Researcher: The target is a DUF2442 domain-containing protein from Parabacteroides goldsteinii, possibly just one domain. The binder is an antibody Fv, numbered sequentially along each chain.

Target: MILLVTSAEYLGKYSLLCTFNNGEKRKVDLTPLLEYPAYKELADEKEFIRYGVDGTVFWANGADIAPEYLLEHGVEC

Starting binder: VH: QVQLQESGPGLVKPSETLSLTCTVSGGSISFSRYQLTWIRQSPGKGLEWIGHIYNSRYTKYNPSLKSRLTISIDTSKTQFSLKLSSVTAADTAIYYCVRGEIYINPVIWGQGTMVTVSS VL: DIQMTQSPSSLSASVGDRVTITCQASQDIHDFLNWYQQKPGKAPKLLIYDATSLQTGVPSRFSGSGSGTDFTFTISSLQPEDIATYFCQHNRIDGSAFGGGTKVEIK

Predicted starting complex, target first:
């Protein structure tokens, strides 16, 4: 089964509650990614909260995050 | 003043392709934060989002139309376009083009163009 | 995809009445919810963006509230020129959807 993100809720402080197509949910702190060039402009929270979900989390500048990253680095909730 | 104008045939035969162009005057469509959107309104139904293009190249489509739908951009002509294949009477509607951005201000609508699908 | 459930589908009120329209999103959309006014034969006109922000030039009797999944649009004192159909819309880079609309009439 190809792992997909089906929804993502913003929890504040650069954290998302991701729901996956396998029924799993994860609370993921994405702050560690903000130091990398692809995500650096998302350190502005107004930009960060304007993500989309289409199989995974993505932003208008073309940045995205693999569903596997979100599943593995998130906390079960 | 930025203005959007829809253009294309007002009558399209069933099974053919509906093709519309939105021409933007007095402004740009290439700014990375613009969302360039197609919306339609059929008689007796509400507004339906068709799809949009953002960052001058990425597209998102209404899942109900996705298999028949292409949205494209031509920044040199300051235009973006809609193609909807295999049309039926259910595609009869007023079609609007819209320029917005991630922070909605301003949002500019075309005046709309009526497209009728009929034999 | 995200569905918007708007209610009521129509309402009738007197000039000066407080009018309230609601929208519910099928998933969390934070505050990315717009309210539009549409008069017959015209394109929709944006009144409220990002759930609560009043668009430039829009009278202050119009307001919006809510976040997450539940949103409310209010006309504090209905005026004759407010006869129109009102729509909510969620709008994100991954997609958009409109509510079914609310036709507002004067008694």

Where does it sit?

Modeller: On a helix carrying E47, I49 and R50, and the loops from Y51 to G62. Binder residues are marked HC or LC for heavy or light chain; unmarked ones are the target's. All structures and binding effects here are predictions and may not hold.

Researcher: Taking the best design so far as the parent sequence, what would you expect from HC Y58K/LC F32M/LC R92G?

Modeller: Much weaker predicted binding. In the parent sequence, HC Y58 rests on G62, LC F32 covers I49 and R50, and LC R92 hydrogen-bonds to the Y51 backbone. Losing two rings and that donor may strip too much away, but the new pose is too uncertain to tell.

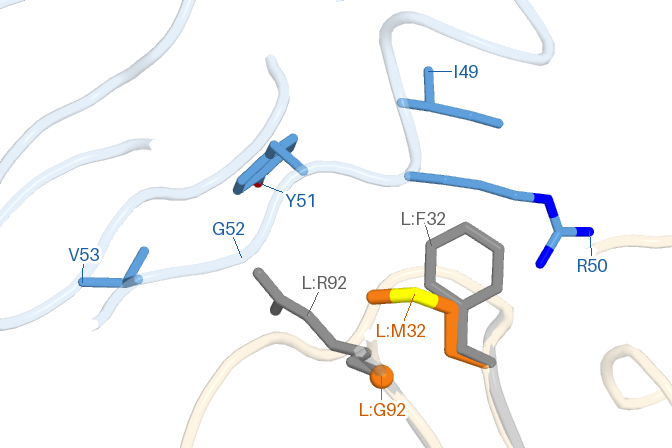
LC F32M/LC R92G laid onto the parent pose near I49, R50 and Y51, with old side chains gray, new ones orange and target residues blue. Each close-up shows one of several predicted models, with close polar atoms joined by dashes; some don't hold up in repeat predictions, and the text doesn't count them.

Researcher: Would HC R33G/HC I102L/LC I93L help or hurt?

Modeller: Hurt, by prediction. Glycine cannot make HC R33's salt bridge to E47, and the leucines reshape side chains that meet at A60. Without a reliable pose, the cause stays open.

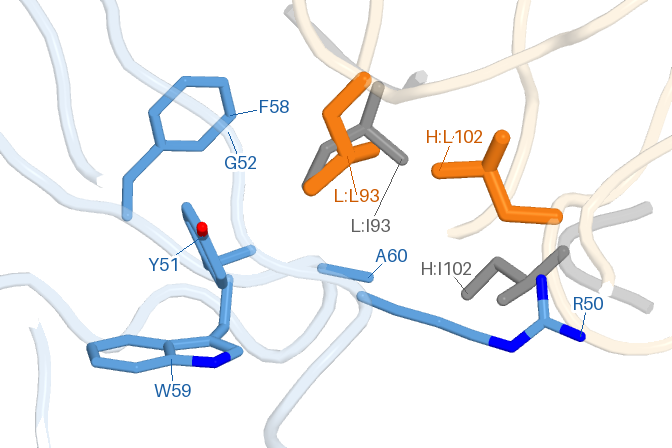
LC I93L/HC I102L near R50, F58 and A60.

Researcher: Does LC I93L alone favour binding or disfavour it?

Modeller: Neither, the prediction suggests. Leucine keeps isoleucine's hydrophobic contacts with F58, W59 and A60, though it loses Y51, and LC R92's hydrogen bond there goes too. The patch seems to accept either isomer. The starting sequence remains the parent.

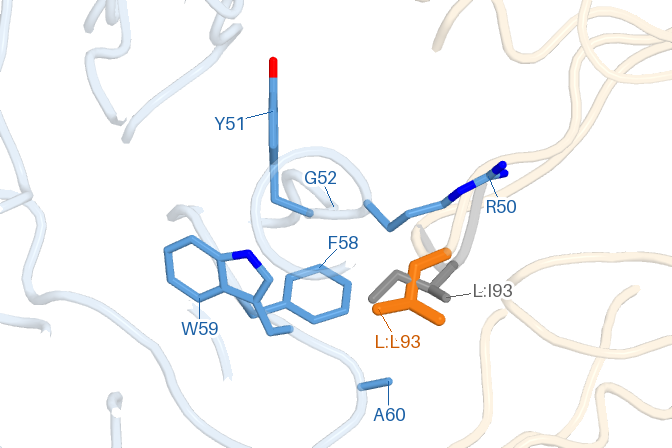
LC I93L beside Y51, F58, W59 and A60.

Researcher: Tell me if HC Y54N/HC N55G/LC R92K compromises binding.

Modeller: Yes, predicted binding is compromised. HC Y54 lies against A60, while HC N55 and LC R92 hydrogen-bond to the backbones of A60 and Y51. The mutations remove a ring, a bonding amide and a guanidinium group together, and no dependable pose shows which matters.

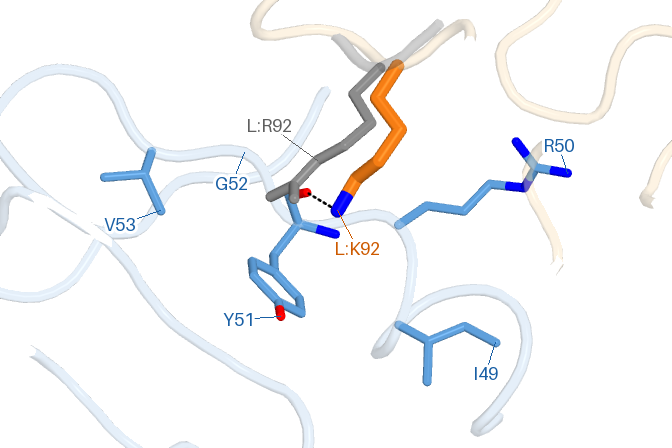
LC R92K near R50 and Y51.

Researcher: Comment on whether LC Q27L/LC I93V/LC D94Y favours binding.

Modeller: It strongly disfavours predicted binding, leaving the pose unresolved. LC Q27 only grazes S7, but LC I93 covers the hydrophobic patch and LC D94 hydrogen-bonds to the V53 backbone. Valine may fill too little space and tyrosine too much.

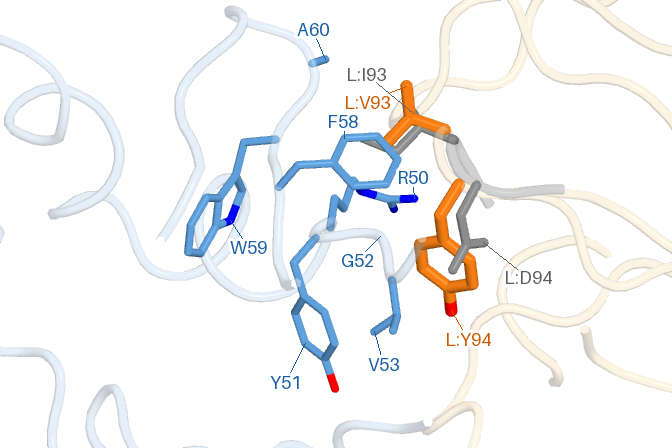
LC I93V/LC D94Y laid onto the parent pose near G52, V53 and F58.

Researcher: Categorise HC R33G/HC Y58R/LC R92Q by its effect on affinity.

Modeller: Sharply affinity-reducing, as modelled. The parent's contacts with E47, G62 and Y51 are all at stake, and no clear pose emerges. Both designs containing HC R33G lose ground, hinting that its charge matters, though it never changes alone.

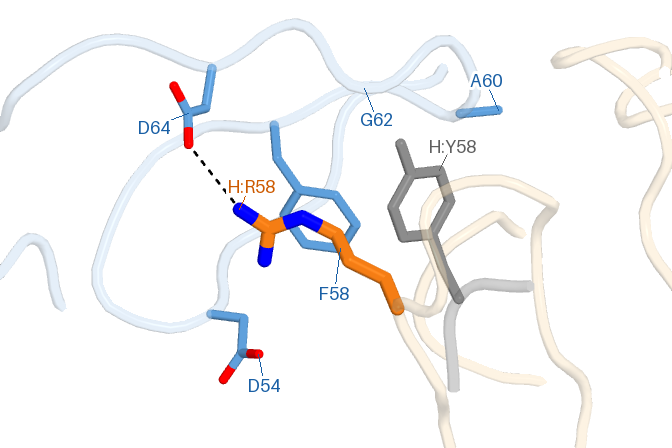
HC Y58R near D54, F58 and G62.

Researcher: What would you expect from HC I102W?

Modeller: Expect stronger binding, probably. Like isoleucine, tryptophan lies against R50 and A60, but its backbone now hydrogen-bonds to R50, and HC N55 settles against A60. The broad ring may seat this loop better. This becomes the parent sequence.

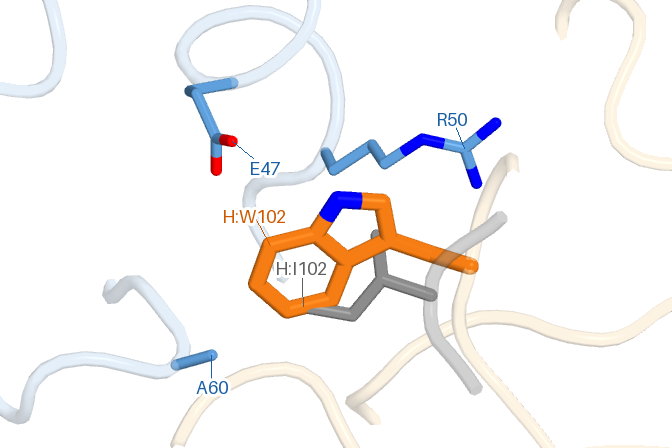
HC I102W beside E47, R50 and A60.

Researcher: Would HC S32N/HC Y54I/HC Y58R help or hurt?

Modeller: Help, by prediction, and all three carry forward. HC R58 trades tyrosine's G62 contact for a salt bridge to D54 and packing on F58. HC I54 keeps A60 but leaves F58, and HC N32 brushes A60 and N61, where serine made no lasting contact. Charge pairing is a plausible contributor, although HC Y58R also appears in the much weaker design with HC R33G.

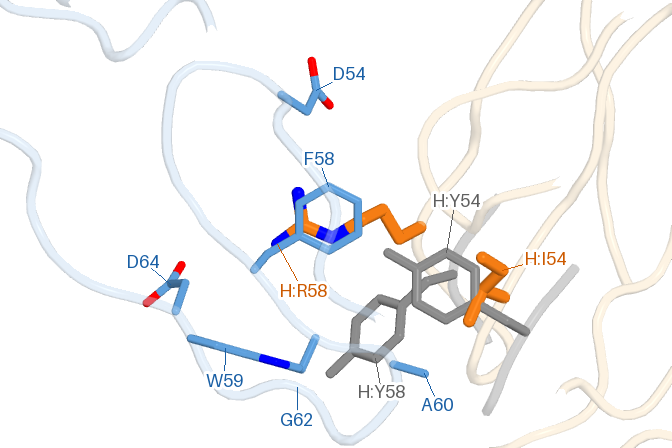
HC Y58R/HC Y54I near D54, F58 and A60.

Researcher: Does reverting with HC W102I favour binding or disfavour it?

Modeller: Neither, in the model. Isoleucine gives up packing on E47 and R50, but retains A60 and makes a backbone hydrogen bond to R50. Tryptophan's advantage apparently depends on its surroundings. It stays in the parent sequence.

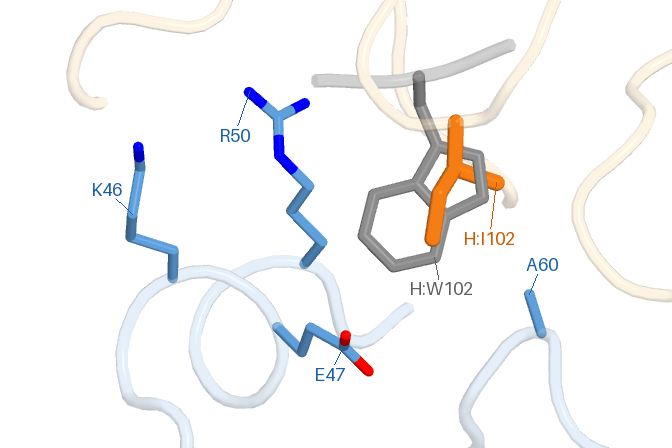
HC W102I near E47, R50 and A60.

Researcher: Tell me if HC R57S/HC K60N/LC R92I compromises binding.

Modeller: Yes, severely, according to the prediction. HC K60's salt bridge to D54 disappears, as do LC R92's hydrogen bonds to the I49 and Y51 backbones. HC position 57 has no steady contact either way. LC D31 gains a salt bridge to K46, apparently too little to compensate.

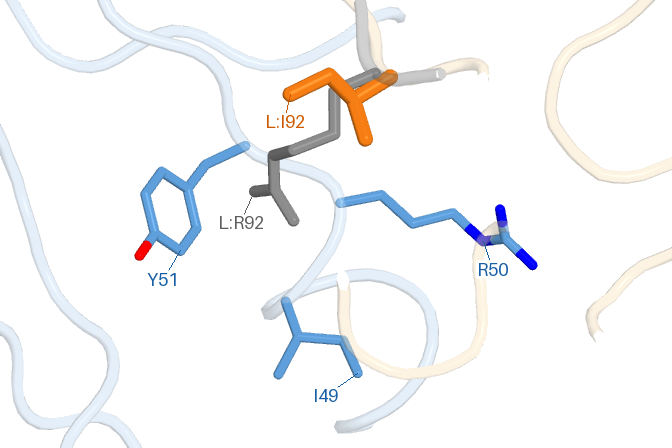
LC R92I near I49, R50 and Y51.

Researcher: Comment on whether HC R57K favours binding.

Modeller: Predicted binding hardly moves. The charge is preserved and neither side chain holds on to the target, so the parent sequence stands.

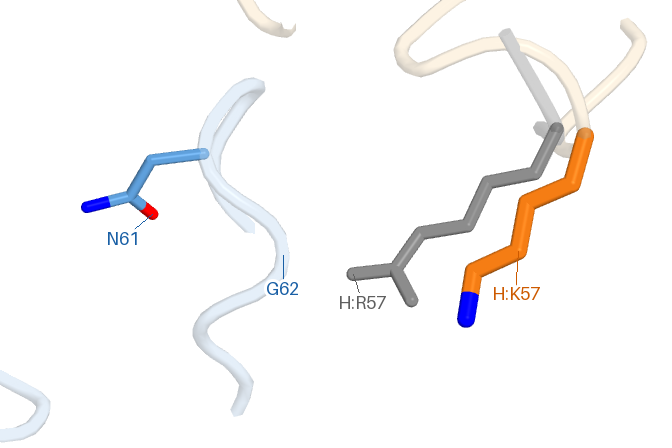
HC R57K near N61 and G62.

Researcher: How would you categorise HC P106E?

Modeller: Affinity-enhancing, as modelled, and it joins the parent sequence. Neither residue makes a steady target contact, but nearby HC Y103 leaves R50 and hydrogen-bonds to D44. Replacing the rigid proline may let the loop rearrange, an indirect effect at most.

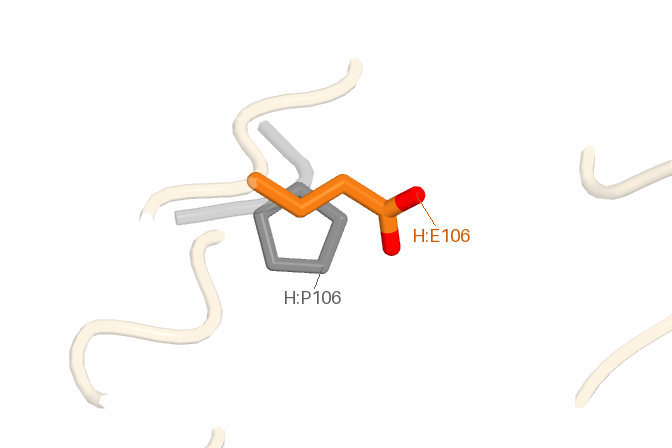
HC P106E, with no target residue close enough to draw.

Researcher: What would you expect from HC Y103F/LC R92Q/LC I93L?

Modeller: Expect stronger binding, with a shifted pose. HC F103, lacking the hydroxyl that bonded to D44, packs on E47, A60 and N61. LC Q92 gives up arginine's backbone hydrogen bonds, while LC L93 covers the same patch as isoleucine. HC R33 switches its salt bridge from E47 to E41, HC R57 pairs with D64, and HC I54 moves from A60 to F58. The gain may lie in this overall reseating. All three mutations enter the parent sequence.

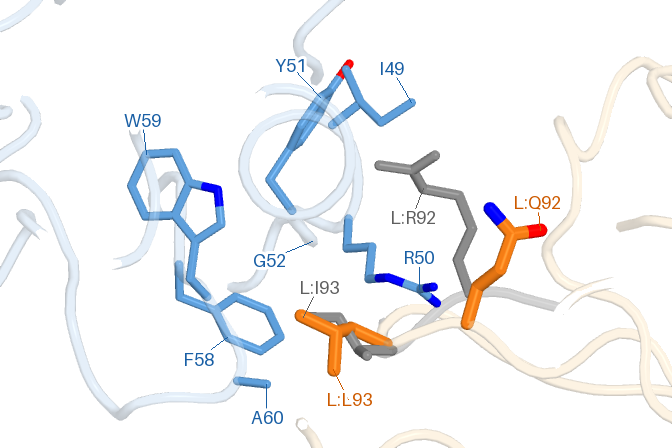
LC I93L/LC R92Q near I49, Y51, F58 and W59.

Researcher: Would HC K60S/HC W102L/HC N105H help or hurt?

Modeller: Hurt badly, by prediction. Serine loses HC K60's hydrogen bond to the V53 backbone and its packing on F58, and HC R58 loses its backbone bond and packing at D54. HC L102 only skims A60, where tryptophan packed, and HC position 105 stays out of contact. Both designs that shorten HC K60 drop steeply, suggesting its reach and charge matter, though other mutations accompany each.

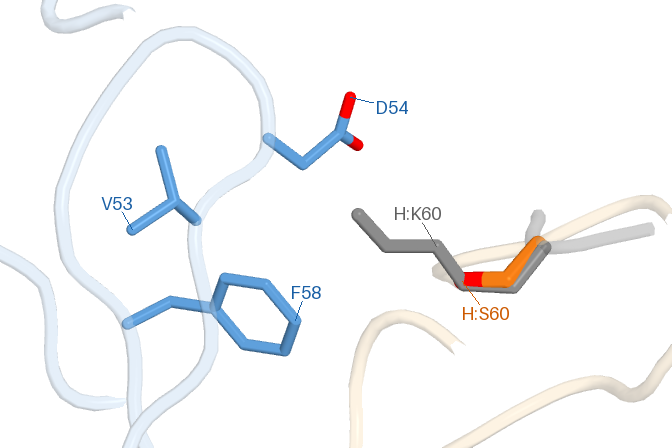
HC K60S near V53, D54 and F58.

Researcher: Does LC D94F favour binding or disfavour it?

Modeller: The prediction disfavours it. Aspartate sits against G52 and hydrogen-bonds to the V53 backbone, whereas phenylalanine finds no stable contact. Exposed backbone seems to suit a small polar partner, which also fits the earlier design containing LC D94Y.

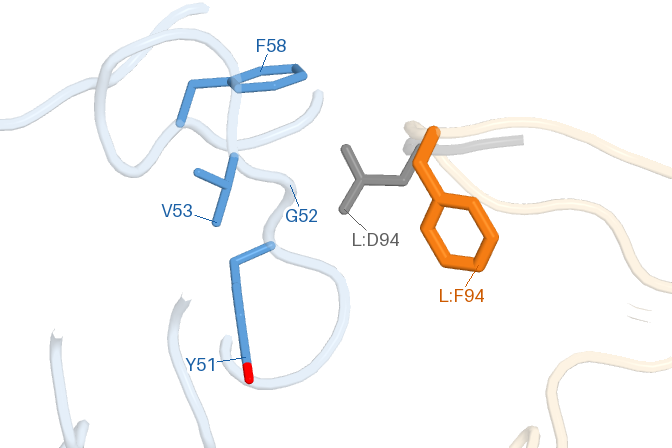
LC D94F near G52, V53 and F58.

Researcher: Tell me if LC L93Y compromises binding.

Modeller: Yes, predicted binding falls steeply. Tyrosine keeps leucine's contacts, adds R50 and hydrogen-bonds to the A60 backbone, yet HC I54 and HC K60 both lose F58. The bulkier ring may disturb its neighbours' fit, though its own contacts don't explain the loss.

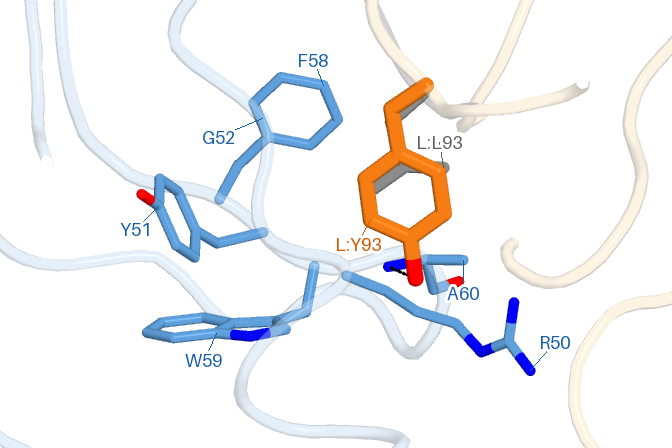
LC L93Y among R50, Y51, F58, W59 and A60.

Researcher: Comment on whether HC R58F favours binding.

Modeller: Predicted binding is about level, so arginine stays. Phenylalanine gives up salt bridges to D54 and D64 and a hydrogen bond to the D54 backbone, but packs on D54, T56 and F58. Packing can apparently stand in for charge here.

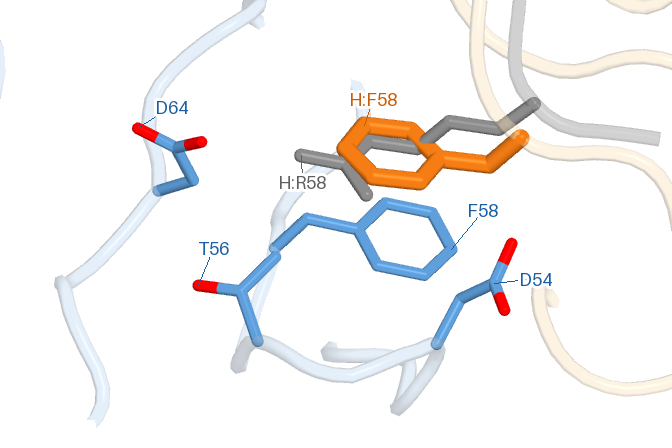
HC R58F near D54, T56, F58 and D64.

Researcher: Which design is best overall, and what does this target want?

Modeller: The best carries HC S32N/Y54I/Y58R/I102W/Y103F/P106E and LC R92Q/I93L. It is predicted to bind far better than the start, with a confidently modelled interface.

Final binder: VH: QVQLQESGPGLVKPSETLSLTCTVSGGSISFNRYQLTWIRQSPGKGLEWIGHIINSRRTKYNPSLKSRLTISIDTSKTQFSLKLSSVTAADTAIYYCVRGEWFINEVIWGQGTMVTVSS VL: DIQMTQSPSSLSASVGDRVTITCQASQDIHDFLNWYQQKPGKAPKLLIYDATSLQTGVPSRFSGSGSGTDFTFTISSLQPEDIATYFCQHNQLDGSAFGGGTKVEIK

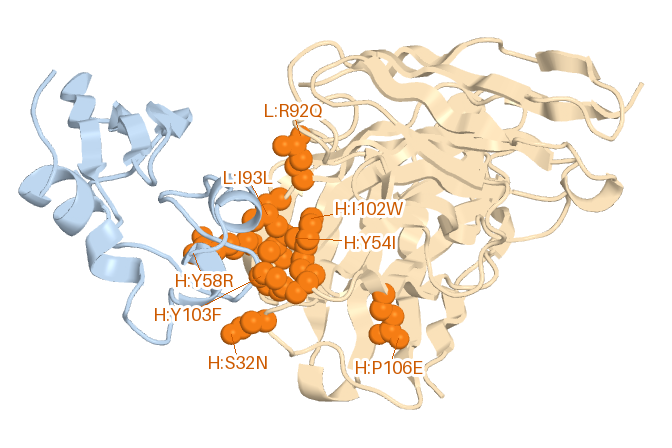
The final complex, with the target pale blue, the binder pale orange and side chains that differ from the start as orange spheres.

Modeller: The predictions favour leucine or isoleucine at LC 93, on the patch formed by Y51, F58, W59 and A60, and aspartate at LC 94 against the V53 backbone. Hydrophobic side chains at HC 54, 102 and 103 cover F58 and A60, while LC F32 covers I49 and R50. HC 58 accepts arginine or phenylalanine, and HC 106 prefers glutamate to proline.

Around that core, the modelled charges are complementary: HC R33 and HC R57 meet E41 and D64, and LC D31 and LC D50 meet the basic patch at K46 and R50. The predictions argue against aromatic rings at LC 93 or 94 and, less certainly because those mutations come in groups, against shortening HC K60 or HC R33.